Target, the ribonuclease P protein component of Terrimonas ferruginea: MRHTLNKTQRLKSRKLIGRLFDKGRSFSFPPFRAYYLLDEDQAHGGENLLFGTGASSRHFKRAVDRNRIKRLIREAYRLQCGELRLQMKTVPLKLTVFVLYTGRDLPVYAEIAARMDLLLKKLSGVVEQQSGSAS

Starting binder, an 89-residue minibinder: SEEEREKLDELADEVLDKLFDYLEKEVGEGPDLDEYYRVMDIDDDDEARRYAVIRFDGGWLMIVVYLDGSKEFIENSDKFEDLIEALEQ

Computed backbone of the complex, before any changes:
């Protein structure tokens, strides 16, 4: 099992980030706010599940705190994303996900990991509904 | 490197200080800022720090801060012209 996300799994494209905020959907999932976009997977030549994360700049003034929050979230995602990644291989879709930490206190990893598990299951359900034929 | 990441963090924090100074003047003091703007950093790398400013009415601005201190602004509307000018100083 890998403990780091590679470049093809990370959300870095300015164009893709712009599309996410223009066309994507979001929902509150404390201590997160999740943003996501489902597209048809036109290229087929790369990763079809992308992940990014951030922390509220108003809640956490220091970069060291925001970097720690992002590291904890990326670590939880990396360790838990396997099932969703396998699901994405079975559909002709591309899922872009951005997870914002909206809590007011510095989190502990266990809290992040527990909520990430539930968040990924919710996203799995979203993908399942989108890939269904008539439903 | 570690030194470069620290420099980027310092440059980015300076930009964020200016950003919040501007937004607080525009909206006024107190908790109302959160009702008008959401400000978040976006994933980073060794070359840049990225921030999104999202308005309640749907406009957004992305701010990119580079290791050399330069800044880039990408927006989906013209609602941020005065803010961008303030940050370029």
């Amino acid at each position: 099992m890998r403990h780091t996300l590679n470049k093809t799994q990370r959300l870095k494209s300015r164009k893709l980030i712009g599309r996410l905020f223009d066309k994507g959907r979001s929902f509150s999932f404390p201590p997160f706010r999740a943003y996501y976009l489902l597209d048809e997977d036109q290229a087929h030549g790369g990763e079809n599940l992308l992940f990014g994360t951030g922390a509220s700049s108003r809640h956490f003034k220091r970069a060291v705190d925001r970097n720690r929050i992002k590291r904890l979230i990326r670590e939880a995602y990396r360790l838990q994303c396997g099932e969703l990644r396998l699901q994405m291989k079975t559909v002709p879709l591309k899922l872009t996900v951005f997870v914002l930490y909206t809590g007011r206190d510095l989190p502990v990893y266990a809290e992040i990991a527990a909520r990430m598990d539930l968040l990924l299951k919710k996203l799995s359900g979203v993908v399942e509904q989108q890939s269904g034929s008539a439903s | 490197s570690e030194e470069e990441r620290e420099k980027l963090d310092e440059l980015a924090d300076e930009v964020l200080d200016k950003l919040f100074d501007y937004l607080e003047k525009e909206v006024g003091e107190g908790p109302d800022l959160d009702e008008y703007y959401r400000v978040m950093d976006i994933d980073d790398d060794d070359e840049a720090r990225r921030y999104a400013v999202i308005r309640f009415d749907g406009g957004w601005l992305m701010i990119v801060v580079y290791l050399d201190g330069s800044k880039e602004f990408i927006e989906n509307s013209d609602k941020f012209e005065d803010l961008i000018e303030a940050l370029e100083q």

The site is a basic surface around an exposed strand edge. The binder's first strand and the following loop pair with the backbone of target T53, A55 and S57, while binder D13, D41 and D43 form salt bridges with target R66, K70 and R74. Binder M40, I42 and W60 cover a hydrophobic patch of target I17, F21, F98 and L100.

All structures and outcomes here are computed, so real binding may differ. Each trial edits the reference, meaning the best design so far.

In the E29D+D45E+I74E variant, predicted recognition of the target is better. Lengthening binder loop residue 45 turns a glancing contact with target K12 into a salt bridge, a plausible source of the gain. Binder E74 only grazes target R14, where isoleucine packed, and position 29 stays off the interface. All three edits are kept.

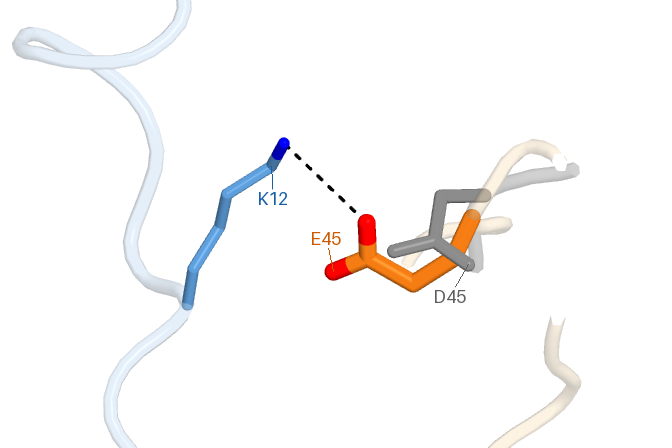
D45E beside target K12, with the old side chain gray, the new one orange and target residues blue. Throughout, dashed lines are the polar contacts of just the one model drawn; only those that persist from model to model count as bonds in the text.

Relative to the reference, M40F+E74F makes the predicted interaction much weaker, and the model cannot place the binder reliably. Binder M40 lies against target F98 and L100, where a rigid ring may fit less well than a flexible chain. E74F also removes an acid near target R14.

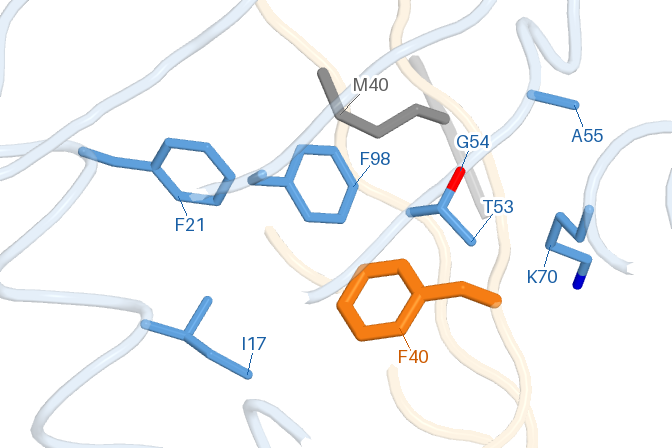
M40F overlaid on the reference pose, near target I17, F21 and F98.

The next trial is D41A+I42K, and predicted binding declines steeply, with no dependable complex. Alanine gives up binder D41's salt bridges to target R66 and K70. Lysine puts a charge where binder I42 meets hydrophobic target I17 and F98. Either could be enough.

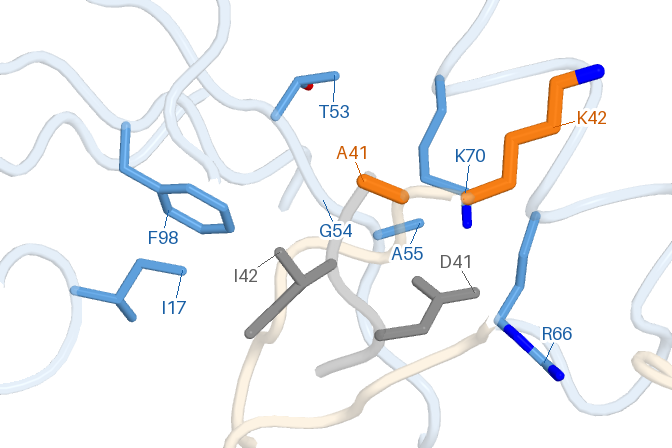
D41A+I42K overlaid on the reference pose, with target I17, R66, K70 and F98.

Introducing F20L+V53L raises predicted binding, and both edits stay. In the binder's first helix, F20 rested on target S57 and R58, while the smaller leucine meets target K61 in a shifted pose. Binder position 53 makes no lasting contact before or after, so any effect there is probably indirect.

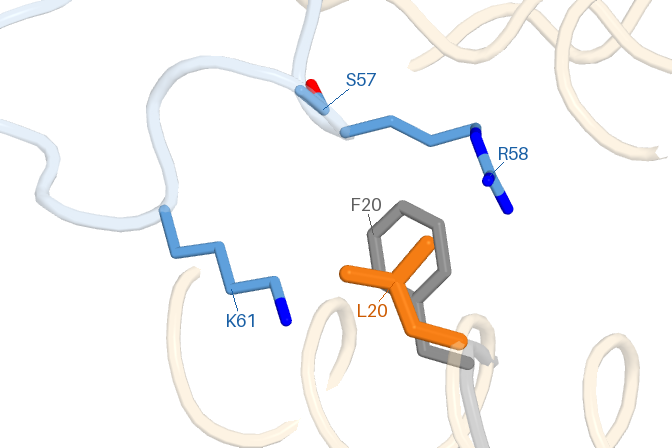
F20L with target S57, R58 and K61.

With E4A+P31E+R50K, modelled recognition is far poorer and the binder's placement becomes uncertain. Of the replaced residues, only binder R50 engages the target, through a hydrogen bond to its K12 backbone. Lysine may not reproduce that bond, but the contacts hardly explain so large a drop.

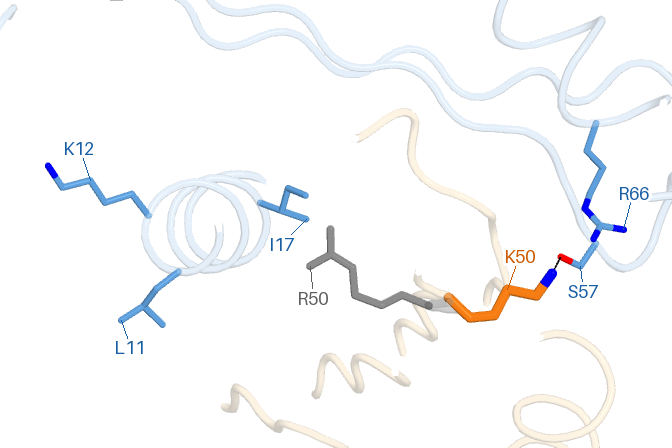
R50K with target L11 and K12.

Against the reference, A52F+M62L+E75K makes the predicted interaction stronger and is carried forward. Binder residue 52 leaves target F21 to brush target S57 and R66, residue 62 moves from target I17 to R14, and residue 75 stays clear. The pose shifts, bringing binder M40 onto target F21 and binder D13 into a hydrogen bond with the target's A63 backbone, so the benefit may lie in the overall seating.

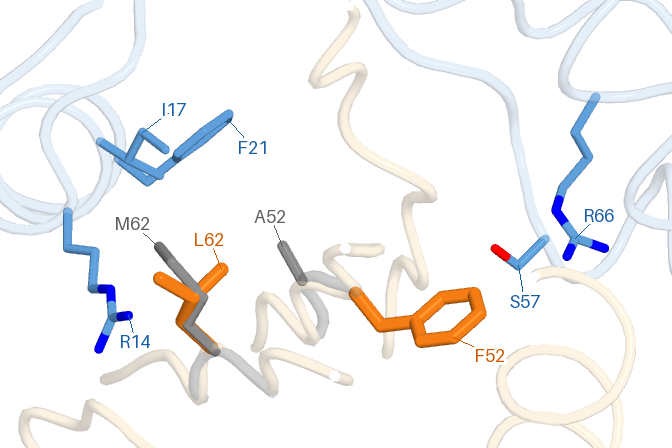
M62L+A52F with target R14, I17, F21, S57 and R66.

The binder next receives P31E+R55E, and predicted binding improves. Binder E31, in the second helix, forms a salt bridge with target R104, where proline had no contact. On the second strand, E55 stays against target F21 and trades arginine's hydrogen bond to that residue's backbone for one to target Y35. The extra negative charge likely suits this basic surface. Both edits are kept, which suggests P31E alone did not cause the earlier drop.

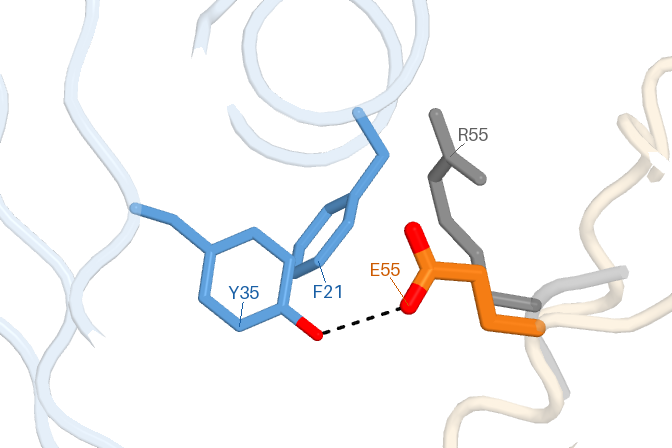
R55E with target F21 and Y35.

Introducing Y51M+F56I increases predicted binding, and this becomes the reference. Binder M51 reaches target I17, which the tyrosine was not contacting, while position 56 remains off the interface. Binder I42 also settles against target I17, and binder E45 gains a salt bridge to target R74. Fuller coverage of the hydrophobic patch is a reasonable explanation.

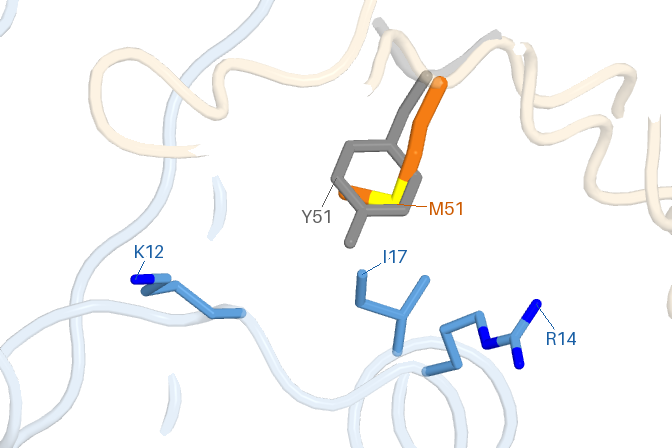
Y51M with target K12, R14 and I17.

In the D46Q+E55F variant, predicted recognition is much poorer. Neutral glutamine loses binder D46's salt bridge and only skims target R10. Binder F55 still lies against target F21 but cannot hydrogen bond to target Y35. Hydrophobic contact alone seems not to make up for the two lost acids.

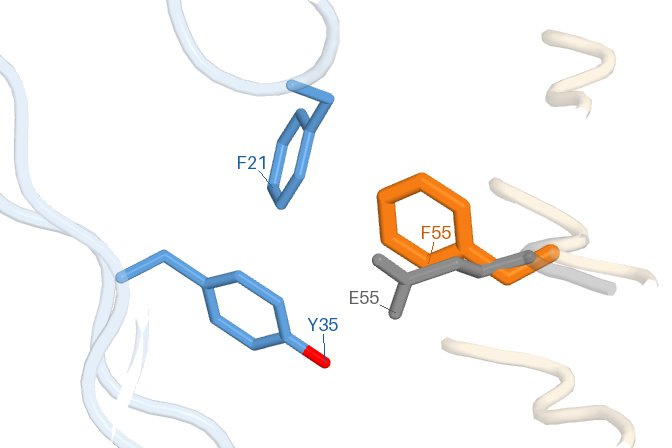
E55F with target F21 and Y35.

Compared with the reference, L33F+D41G makes the modelled interaction far weaker, and the binder docks differently. Binder residue 33 loses its backbone hydrogen bond to target R58. Binder G41 has neither the salt bridges to target R66 and K70 nor the pairing with target A55, and only grazes target G52, V97 and F98. Glycine's flexibility may also loosen the strand.

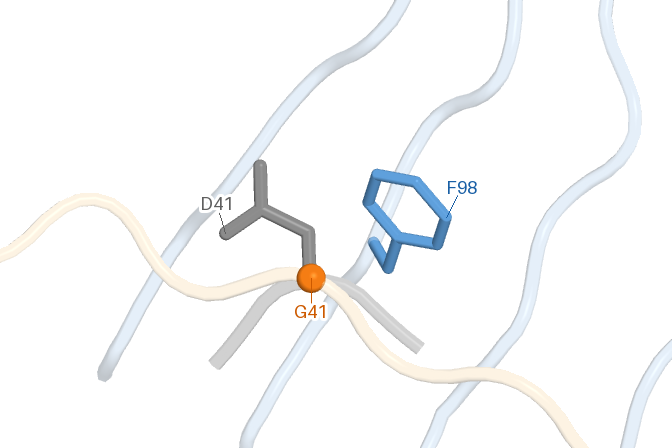
D41G, with the old binder overlaid on the new pose, near target F98.

With D13V+D34T applied, the prediction is a severe decline in binding, without a credible pose. Binder D13 pairs with target R66 and hydrogen bonds to the target's A63 backbone, while binder D34 bridges target R58 and R104. Neither replacement is charged, so both helices presumably lose an anchor.

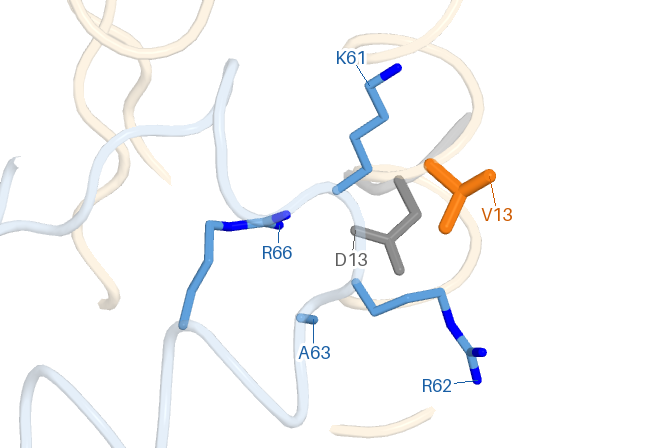
D13V overlaid on the reference pose, with target K61, R62, A63 and R66.

Introducing D13K+R38D sharply lowers predicted binding and leaves the docking unresolved. Binder R38 sits close to target R33, so an acid there looks sensible on charge alone. However, binder K13 would face target R66, swapping attraction for repulsion, and that may mask any benefit at position 38.

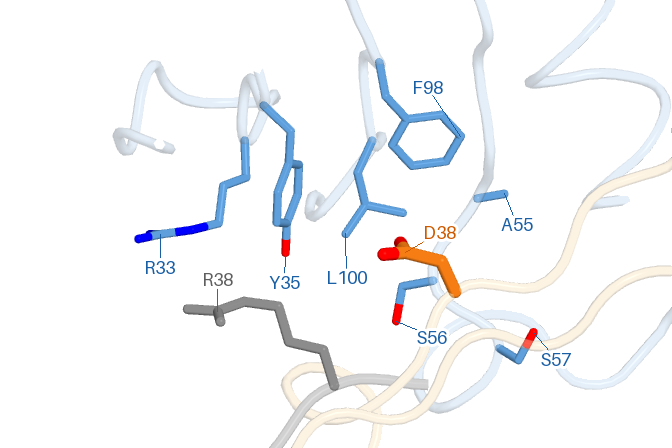
R38D overlaid on the reference pose, near target R33, Y35 and L100.

For D43K+M51L, predicted recognition is far poorer, again with no reliable placement. Binder D43 pairs with the target's T53 backbone and forms a salt bridge with target R74, beside target K70, so lysine would probably be repelled. Branched leucine might also meet target I17 less well than binder M51 does.

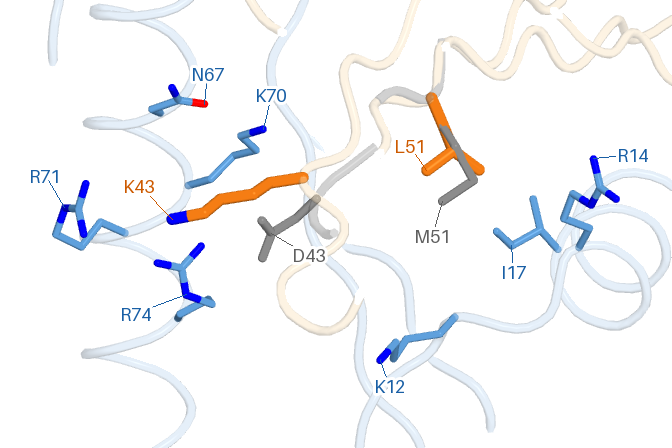
D43K+M51L overlaid on the reference pose, with target I17, K70 and R74.

Relative to the reference, L20E+D43Y+E55Y makes the computed interaction much weaker, and no trustworthy pose emerges. Tyrosines replace the binder acids that engage target R74 and Y35, adding bulk and removing charge. Binder E20 might have suited target R58 and K61, which the leucine lies against, but its effect cannot be separated.

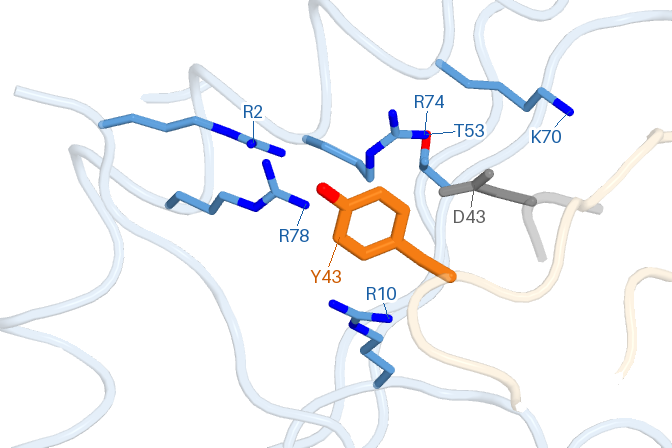
D43Y overlaid on the reference pose, with target T53, K70 and R74.

The next edits are M40Y+D41W+E45W, and predicted binding falls steeply as the pose shifts. Binder Y40 touches target A55 and L100 but leaves target F21 and F98. Binder W41 keeps the backbone pairing and still lies against target R66 and K70, while binder W45 spreads over target L5, R10, F51 and R74. The salt bridges at both positions are gone, suggesting that bulk is no substitute for charge here.

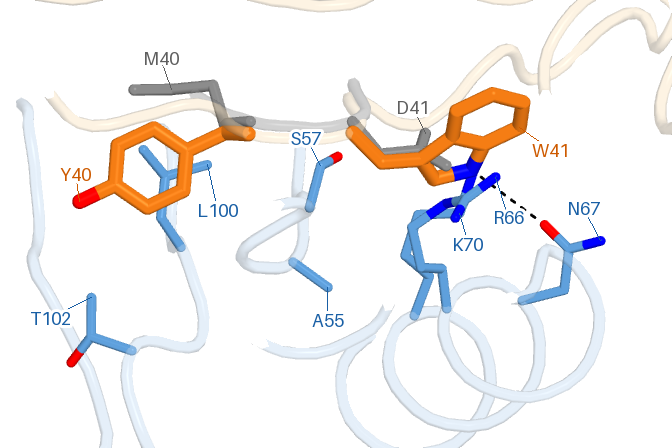
D41W+M40Y with target A55, R66, K70 and L100.

Introducing L20Q+E72L leaves predicted binding about the same, so the reference stands. Binder Q20 hydrogen bonds to target K61 and touches target S57, replacing leucine's packing. Binder L72 rests on target R14 without the former salt bridge. Binder D9 loses target A63 and N67, while binder D43 gains a salt bridge to target R10, so gains and losses may cancel.

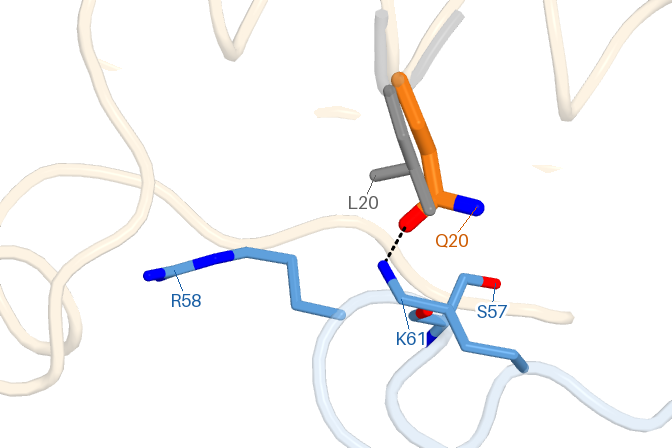
L20Q with target S57, R58 and K61.

In the E31Y+D43P+R49Q variant, modelled recognition is much poorer. Binder Y31 loses the salt bridge and scarcely reaches target R104. Binder P43 still touches target T53 but lacks a backbone NH, and both the pairing and the salt bridge to target R74 disappear. Binder Q49 replaces a like-charge approach to target R14 with a hydrogen bond, which apparently cannot compensate.

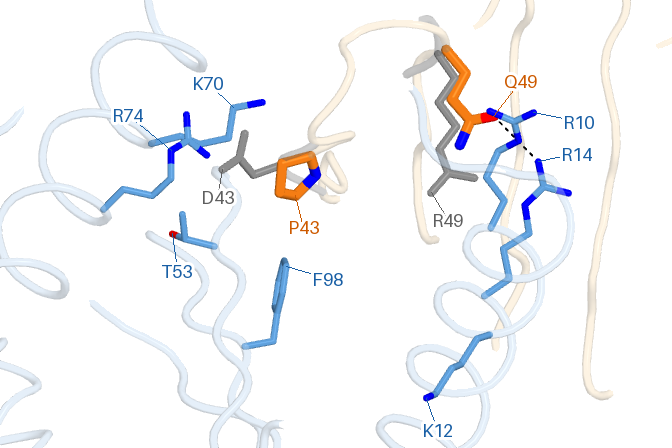
D43P+R49Q with target R14, T53, K70 and R74.

Against the reference, E45Q+E74D makes the predicted interaction far weaker, with no convincing docking. Glutamine keeps binder E45's length but not the charge that pairs with target R10 and R74. Binder E74 by now forms a salt bridge with target R14, which a shorter aspartate may struggle to reach.

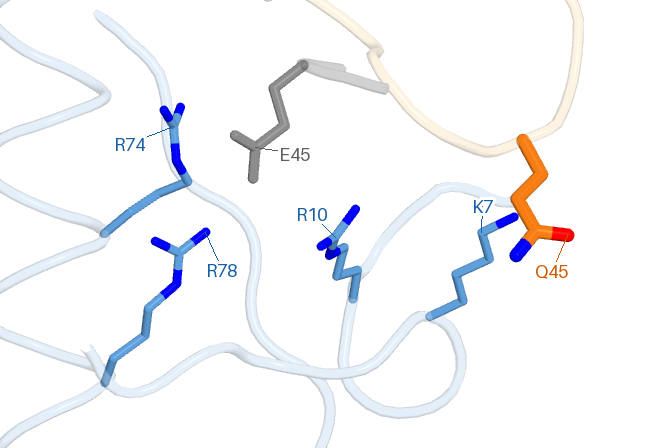
E45Q overlaid on the reference pose, with target K7, R10, R74 and R78.

The binder is given E31L+M51A, and the expected outcome is a large decline in binding. Both positions lose contact: leucine cannot form the salt bridge to target R104, and alanine seems too short to reach target I17. The edits undo contacts gained in earlier improvements, though their shares of the loss are unknown.

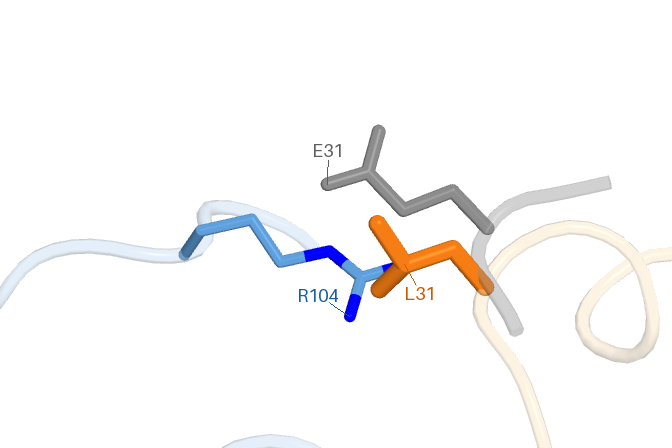
E31L with target R104.

The best design overall is the reference reached with Y51M+F56I. It has a confidently modelled interface and is predicted to bind far better than the start, carrying F20L+E29D+P31E+D45E+Y51M+A52F+V53L+R55E+F56I+M62L+I74E+E75K.

Its sequence: SEEEREKLDELADEVLDKLLDYLEKEVGDGEDLDEYYRVMDIDDEDEARRMFLIEIDGGWLLIVVYLDGSKEFEKNSDKFEDLIEALEQ

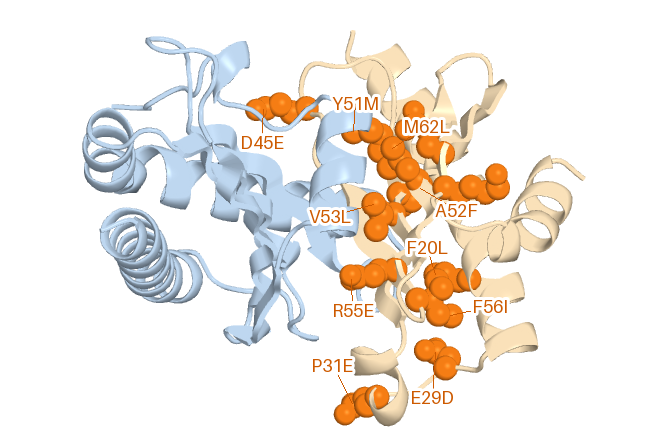
The final complex, with the target pale blue, the binder pale orange and side chains that differ from the start as orange spheres.

Every trial combines edits, so preferences at individual positions are inferences. The predictions favor a binder that pairs with the target's strand edge through the backbone of its residues 39, 41 and 43 and surrounds that pairing with acids. Binder D41 and D43 face target R66, K70 and R74, binder D13 also holds target R66, and binder E45 and D46 meet target R10. Binder E31 and D34 engage target R104, with D34 also reaching target R58. Glutamate is favored at binder 55, toward target Y35, and at binder 74, toward target R14.

Over the hydrophobic patch, the predictions favor aliphatic side chains at binder M40, I42 and M51, alongside W60, which is never varied. Binder positions 20 and 72 appear more forgiving. The things to avoid are removing or reversing the central acids, putting aromatic rings at 40 or a charge at 42, and disturbing the paired backbone with glycine or proline.